The target was a transcriptional regulator with an XRE-family HTH domain, from Litorivivens.

Target sequence: MNQKVKATKSERAAVVAEAVLETAHLLGMKDKTLAEVLGLSPGMVSNLRHGKAELEEGKHPFEMAVALIRIYRSLAGIVGLQEKHLRGWFNAHNADLGAVPAELVRKPQGLFTTLTYLDSHRAII

Starting nanobody, numbered sequentially along its chain: EVQLVESGGGVVQPGGSLRLSCVASRIIVSKRRMAWYRQTPGNQRDWLATILPDGELGYADSVKGRFTVSRDNAKNTVYLQMNSLRPEDTALYYCRDINYSYWGQGTLVTVSS

The predicted pose of the binder on its target:
């Protein structure tokens, strides 16, 4: 019983894959864009969705997926869980970032800049 | 703990049909990404077909047009309808919730004249 409390690497990767696919849906992100964020082909994103392929913990696509999920969680804490509010923020020009967050996340530097920005806006001073 | 029980395998002649069943407990199959795989001796498991919560279906090229995945939500069961069976379809067949690494014993399909 206690051994089932900890997830294996395969189980953790499966949870991350499900979460990032749901995150992309909630943010209104198409598979082509999600593939770009993860450093995968659009065909590989489809394979992940259907269980033909899996993410691998410790690899680049897994780390990008974790970052995007964290962006969603931080954003939801600021604007709430409604898709309209999430997508509204994500697709609007942000003066502090000097860009549209949906465009920033397509590249790793922009992805982590967006994450850091959102995390700093959840801090209590 | 999730449990998935595959059944409906058997011996069939080429060109024949079988319907496999996957009865689930502790999950609701209509809310999960459910998939079928098969394995031959000495090889890795191959993905065959998927049914998503919204009803979207996916098929491997090797089975497209011959196999159909479906579910019966009242019975909490996923099906694989296999038509036009070929000797190369001989394998151990598994059902899976894609989010879990659980693999049951599977159900054996043998296609032989």
């Amino acid at each position: 019983m206690n051994q089932k409390v900890k997830a294996t690497k395969s189980e953790r990767a499966a949870v991350v894959a499900e979460a990032v696919l749901e995150t992309a849906h909630l943010l209104g992100m198409k598979d082509k864009t999600l593939a770009e964020v993860l450093g995968l082909s659009p065909g590989m994103v489809s394979n992940l969705r259907h269980g033909k392929a899996e993410l691998e913990e410790g690899k680049h696509p897994f780390e990008m997926a974790v970052a995007l999920i964290r962006i969603y969680r931080s954003l939801a804490g600021i604007v709430g869980l409604q898709e309209k509010h999430l997508r509204g923020w994500f697709n609007a020009h942000n003066a502090d970032l000097g860009a549209v967050p949906a465009e920033l996340v397509r590249k790793p530097q922009g992805l982590f800049t967006t994450l850091t920005y959102l995390d700093s806006h959840r801090a209590i001073i | 703990e999730v449990q998935l029980v595959e059944s409906g395998g058997g011996v069939v002649q080429p060109g024949g049909s079988l319907r496999l069943s996957c009865v689930a407990s502790r999950i609701i199959v209509s809310k999960r990404r459910m998939a079928w795989y098969r394995q031959t001796p000495g090889n890795q498991r191959d993905w065959l077909a998927t049914i998503l919560p919204d009803g979207e279906l996916g098929y491997a090229d090797s089975v497209k047009g011959r196999f159909t995945v479906s579910r019966d939500n009242a019975k909490n069961t996923v099906y694989l309808q296999m038509n036009s069976l070929r000797p190369e379809d001989t394998a151990l067949y598994y059902c899976r919730d894609i989010n879990y690494s659980y693999w049951g014993q599977g159900t054996l399909v043998t296609v032989s004249s």

All structures and binding outcomes described here came from computation, and none was measured in an experiment.

The first round made the replacement A35N in the nanobody's CDR1, and the variant was a far poorer predicted binder than the starting design. A35 had only grazed the target's H50, and with asparagine in its place the nanobody could no longer be positioned reliably on the target. An amide takes more room than a methyl group and needs hydrogen-bond partners, so the position may have offered neither. The starting design remained the running best.

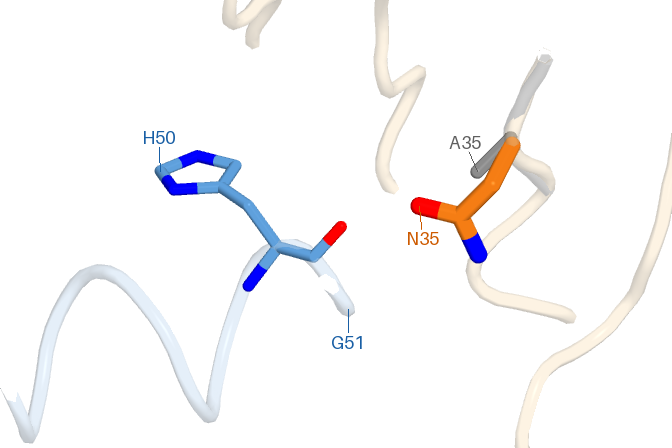
A35N laid onto the earlier design's pose near target H50 and G51, with the old side chain gray, the new one orange and the target's residues blue. In every panel, a dashed line is a polar contact in that particular model; the text goes by what most predictions agree on, which may be fewer bonds.

The second round, R33D/R96D, was strongly disfavored by the calculation. R33, in CDR1, had hydrogen-bonded to the backbone of target L48 and R49 at the end of a helix, while R96, in CDR3, had formed a salt bridge with target E54. The variant had no dependable binding mode. Aspartate cannot donate hydrogen bonds to backbone carbonyls and would repel a glutamate, so either replacement could have done the harm. Both arginines stayed.

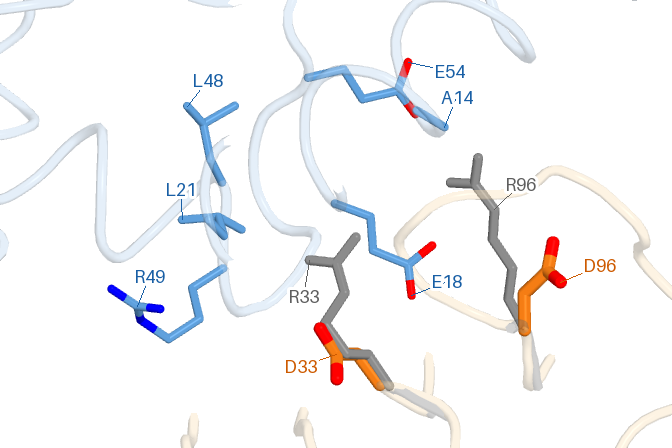
R33D/R96D laid onto the earlier design's pose, with target residues including E18, L48, R49 and E54.

In the third round, the CDR2 pair L52I/E56P left predicted binding about where it was. L52 had rested against target R49 and H50, and E56 had hydrogen-bonded to H50, but neither new residue kept a consistent contact. The nanobody shifted, bringing its L57 against R49 and H50 and taking its I98 off H50. One leucine apparently stood in for the other, which suggested some freedom in how CDR2 covered this patch. The pair was not carried forward.

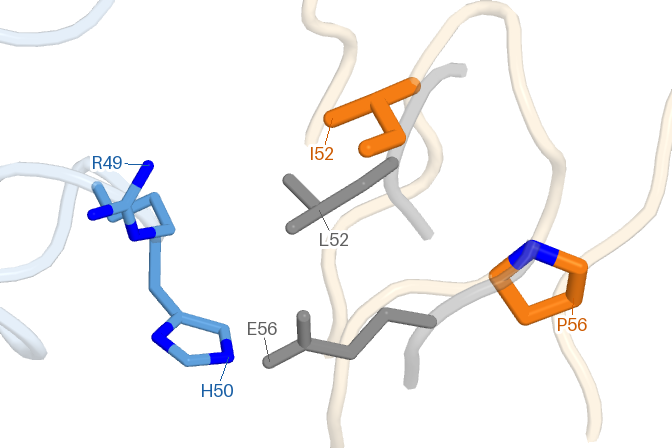
L52I/E56P beside target R49 and H50.

The calculation was similarly indifferent to S101R, in CDR3, in the fourth round. The serine had hydrogen-bonded to target S10, whereas the arginine lay against S10 and E54 and formed a salt bridge with the latter. The nanobody's R96 already paired with that glutamate, so another positive charge may have added only enough to offset the lost hydrogen bond. Serine was kept.

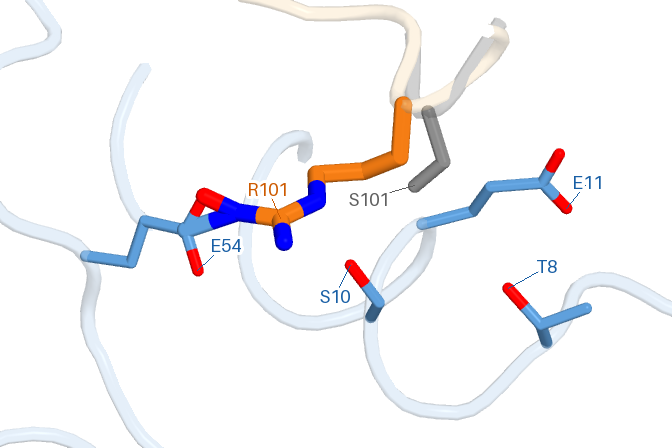
S101R with target T8, S10, E11 and E54.

Round five introduced T50I in CDR2 and gave a much poorer predicted binder. The nanobody's T50 had both sat against the target's H50 and hydrogen-bonded to its backbone, and with isoleucine no reliable arrangement of the complex emerged. Isoleucine keeps threonine's branched shape but is larger and has no hydroxyl. The likely cost was a backbone group left without its partner, perhaps compounded by crowding, and the replacement was dropped.

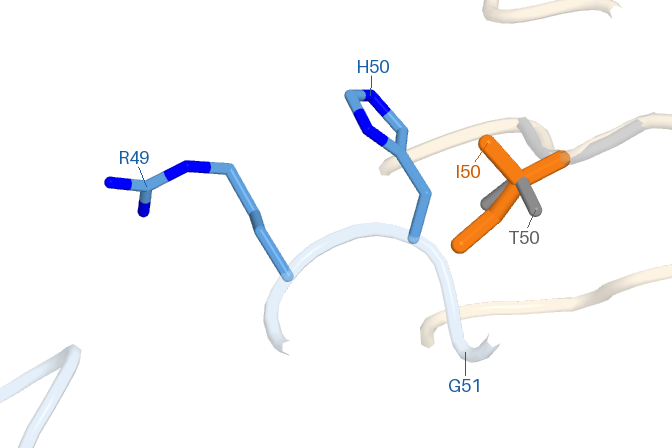
T50I laid onto the earlier design's pose, next to target R49, H50 and G51.

R96N, in round six, was heavily disfavored by the calculation. The arginine's salt bridge to target E54 was no longer possible, and the nanobody's placement became uncertain. Asparagine is polar but short and neutral, so the position seemed to need charge, reach or both. Since R33 was untouched this time, losing R96 alone was enough to undo the predicted complex. The starting design still stood.

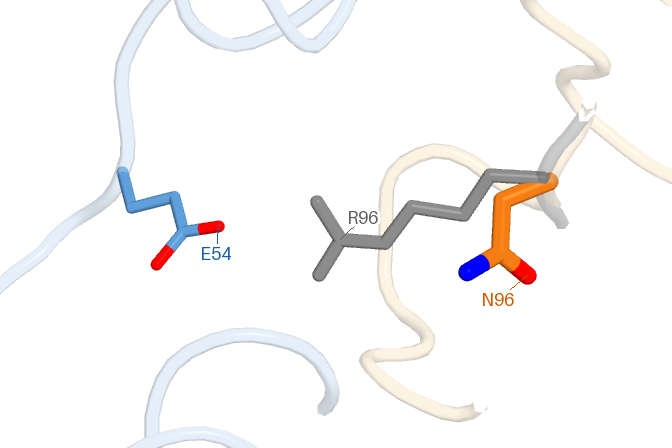
R96N laid onto the earlier design's pose, with target E54.

Round seven combined two CDR3 replacements, I98Q/S101Y, and the result was a poorer predicted binder. I98 had made nonpolar contact with target H50 and G51, and S101 had hydrogen-bonded to target S10. The variant did not settle into a trustworthy pose. A polar amide at 98 may have suited that surface badly, or a rigid ring at 101 may have been hard to accommodate, but the two effects could not be separated. Neither replacement was retained.

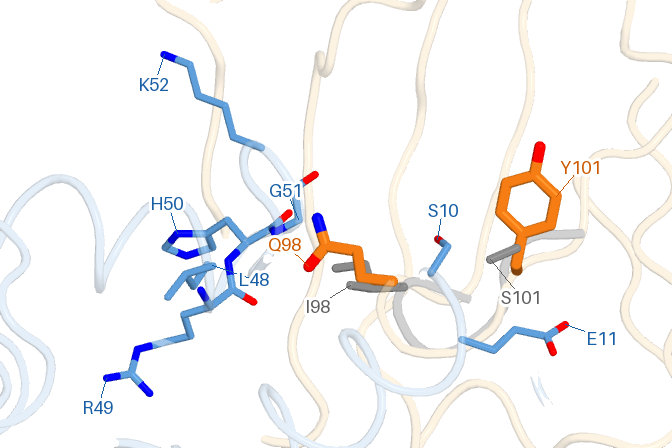
I98Q/S101Y laid onto the earlier design's pose, with target residues including S10, E11, H50 and G51.

In round eight, K31R in CDR1 produced a far better predicted binder. Neither the lysine nor the arginine touched the target consistently, and the differences appeared elsewhere. The nanobody's R33 gained a salt bridge with target E18 and a hydrogen bond to the backbone of target A14, and its S101 gained a hydrogen bond to target T8. The new arginine may have influenced how CDR1 presented R33, although the contacts did not reveal how. The K31R variant became the running best.

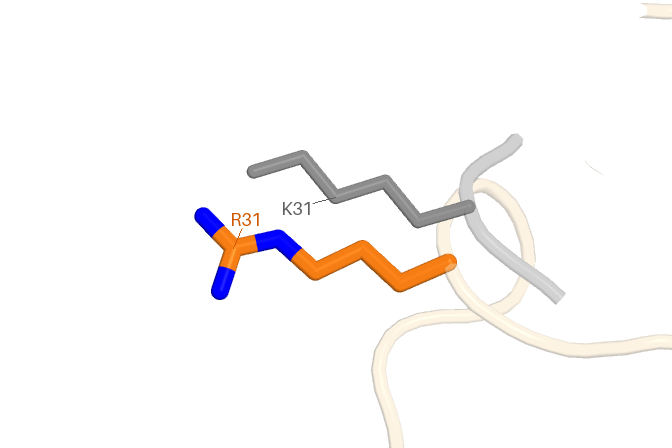
K31R, with no target residue close enough to be drawn.

Round nine added N99S in CDR3, which the calculation strongly favored over the running best. N99 had lain against target A14 and hydrogen-bonded to target E18; the serine kept a hydrogen bond to E18 and also nestled against that residue. The nanobody's Y100 now met target V15, and its framework W47 met target G51. Meanwhile R33 lost its bond to the A14 backbone, and S101 lost its bonds to target T8 and E11. A shorter hydrogen-bond donor plausibly let the loop sit more comfortably along the helix, with that fit outweighing the lost bonds. K31R/N99S was the new running best.

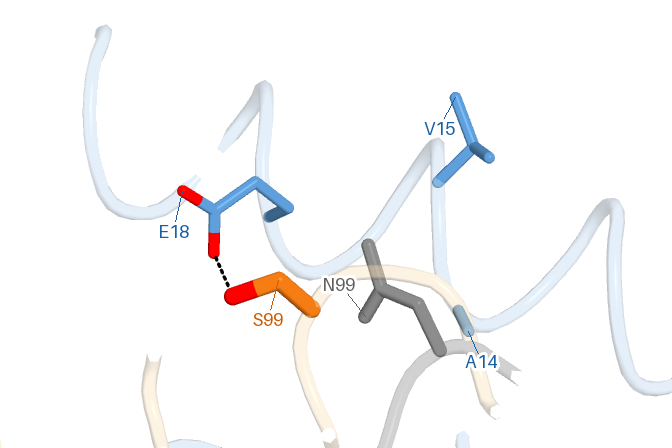
N99S beside target A14, V15 and E18.

With R96F in round ten, the nanobody was a much poorer predicted binder than the running best. The salt bridge from R96 to target E54 was removed, and no convincing complex was found. Phenylalanine supplies bulk but nothing to pair with a carboxylate. Taken with R96N, this suggested that neither polarity nor size could substitute for the positive charge, and R96 was left in place.

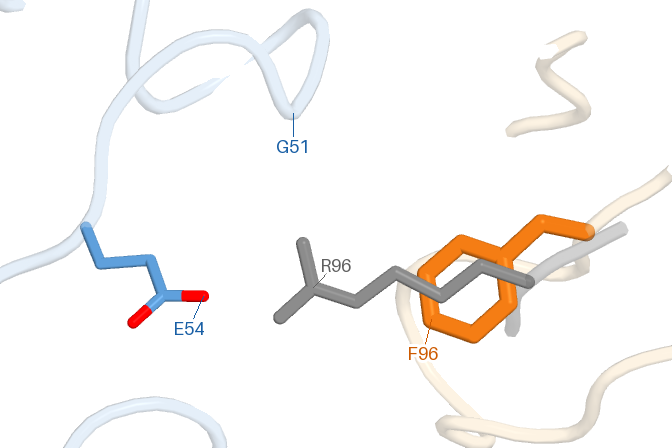
R96F with target G51 and E54.

The calculation strongly disfavored L52F in round eleven. In the running best, L52 leaned on target R49, and the phenylalanine touched both R49 and H50. However, the nanobody's E56 lost its hydrogen bond to H50, and W47 lost its contact with target G51. The larger ring may have gained its own contact by pushing its neighbors out of position, so leucine was kept.

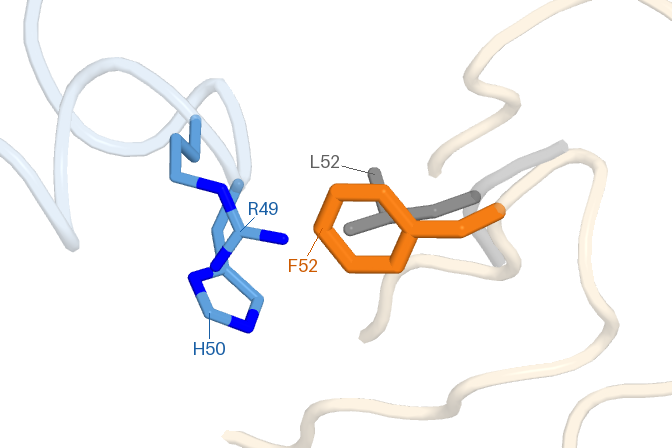
L52F against target R49 and H50.

Round twelve tried Y100F in CDR3, and the variant was neither a better nor a poorer predicted binder to any clear degree. Both rings rested on target V15. The tyrosine hydroxyl therefore seemed to contribute little, as one would expect beside a nonpolar valine. The running best did not change.

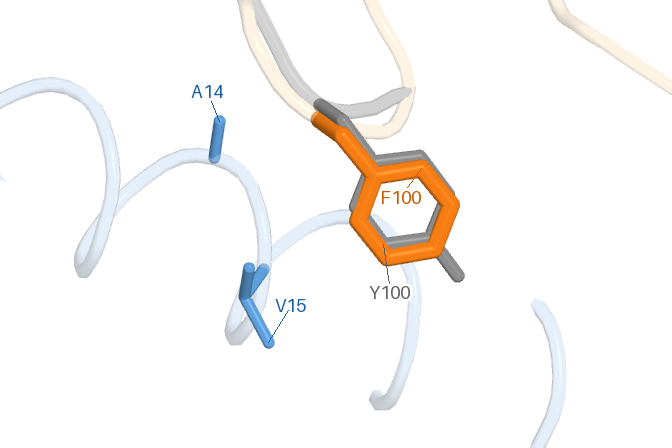
Y100F beside target A14 and V15.

R96K, in round thirteen, came out about level with the running best in the calculation. Lysine preserved the salt bridge to target E54, and the nanobody's S101 picked up a hydrogen bond to target S10. Set against asparagine and phenylalanine, this was good evidence that the position needed a positive charge on a long side chain, with arginine's guanidinium group itself being dispensable. With no gain from lysine, arginine stayed.

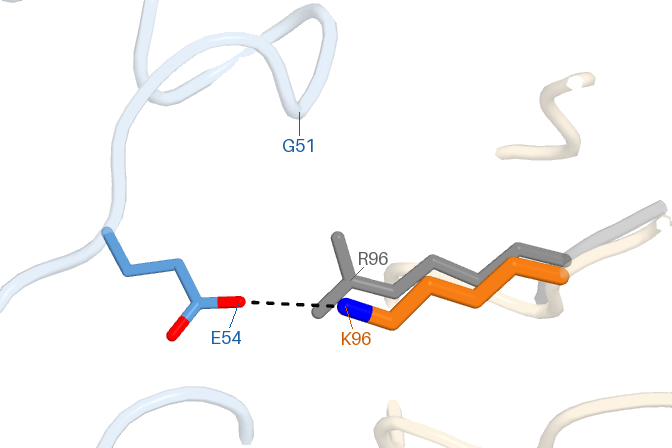
R96K with target G51 and E54.

Round fourteen paired L52I with R96P and yielded a far poorer predicted binder. L52 had contacted target R49 and R96 had paired with target E54, and the variant could not be placed with any certainty. Proline removes the charge and constrains the backbone at the base of CDR3. It was the likelier cause, given the other uncharged residues tried there and the tolerance of L52I alongside E56P, but neither replacement was tested alone. Both were discarded.

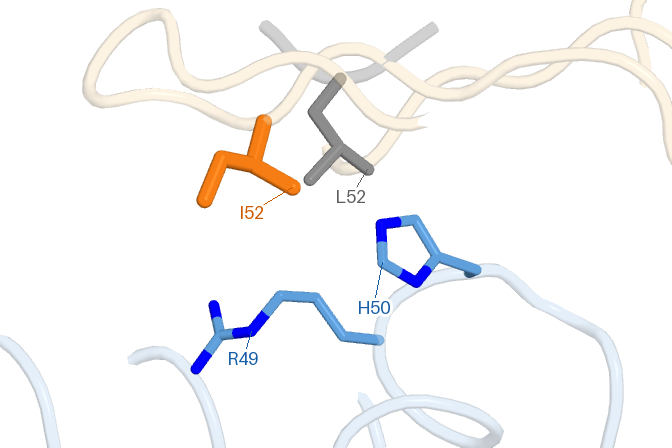
The L52I replacement with target R49 and H50.

In round fifteen, I98N was disfavored by the calculation. The isoleucine had covered target H50 and G51, and the asparagine traded that packing for a hydrogen bond to the H50 backbone. An amide must shed water to make such a bond, and the return was probably too small to pay for the lost nonpolar contact. This agreed with the earlier I98Q/S101Y result in pointing to a hydrophobic preference at 98. The replacement was not adopted.

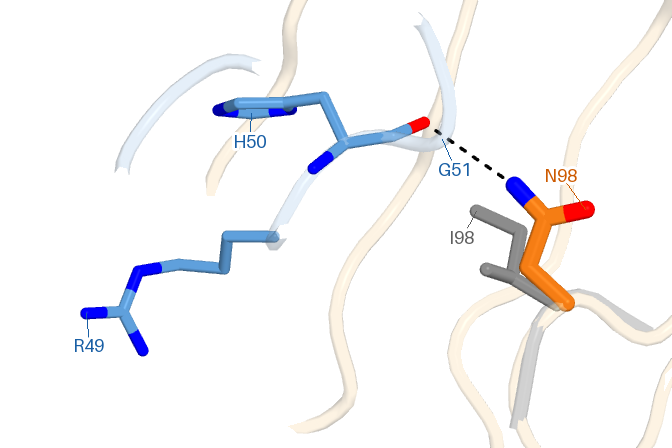
I98N near target R49, H50 and G51.

Round sixteen brought I98V/Y100R, and this variant was a better predicted binder than the running best. Valine kept the contact with target G51 but no longer reached H50. Where Y100 had rested on target V15, the arginine only brushed target E11, A14, V15 and E18. The nanobody's S101 gained a hydrogen bond to target S10, and its W47 lost contact with G51. Valine preserved the nonpolar character of 98, and a positive charge near the two glutamates may have helped even without a salt bridge. Neither replacement could be credited alone, and both passed into the running best.

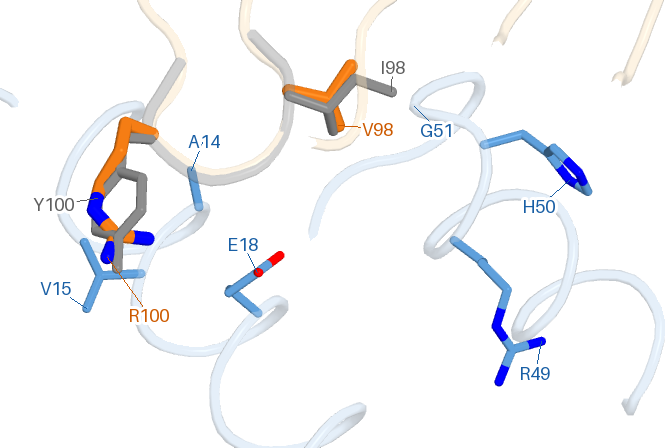
I98V/Y100R with target residues including A14, V15, E18, H50 and G51.

L57T, in CDR2, made no appreciable difference to predicted binding in round seventeen. Neither leucine nor threonine held a persistent contact with the target in this pose. The nanobody's L52 and E56 both lost their contacts with target H50, which suggested that those particular interactions were not essential. The replacement was not kept.

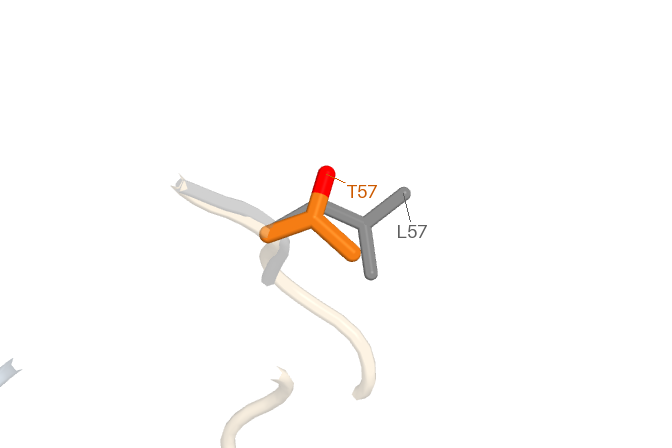
L57T, with no target residue near enough to be drawn.

The best design overall carried K31R/I98V/N99S/Y100R. It was a far better predicted binder than the starting nanobody, and its interface was modelled with confidence.

Its sequence was: EVQLVESGGGVVQPGGSLRLSCVASRIIVSRRRMAWYRQTPGNQRDWLATILPDGELGYADSVKGRFTVSRDNAKNTVYLQMNSLRPEDTALYYCRDVSRSYWGQGTLVTVSS

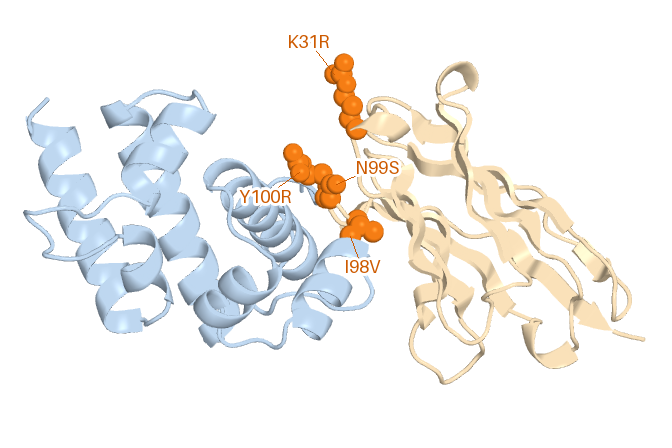
The whole final complex, with the target pale blue, the nanobody pale orange and the side chains that differ from the start shown as orange spheres.

Taken together, the predictions favored a binder that gripped the helix end and loop running from target L48 to K52, largely through hydrogen bonds to the backbone. The nanobody's R33 bonded to L48 and R49, its T50 and W47 to H50, and its Y37 to G51, with W47 also lying against H50 and K52. The framework residues Y37 and W47 were never varied, so their importance rested on contacts alone. Around this site the calculation preferred compact side chains: alanine at binder position 35, threonine with its hydroxyl at 50, leucine over phenylalanine at 52, and a nonpolar valine or isoleucine at 98.

The target's glutamates provided the flanking anchors. E54 called for arginine or lysine at binder position 96, and E18 was well served by R33 together with a small hydrogen-bond donor, serine, at 99. Arginine at 31 was strongly favored without touching the target, and arginine at 100 was favored in company with V98, while positions 56, 57 and 101 tolerated some change. The predictions argued against removing or reversing the charge at 96, placing an amide at 35 or 98, and adding bulk at 50 or 52. A new contact at the replaced residue was no assurance of better predicted binding when it came at the expense of the surrounding fit.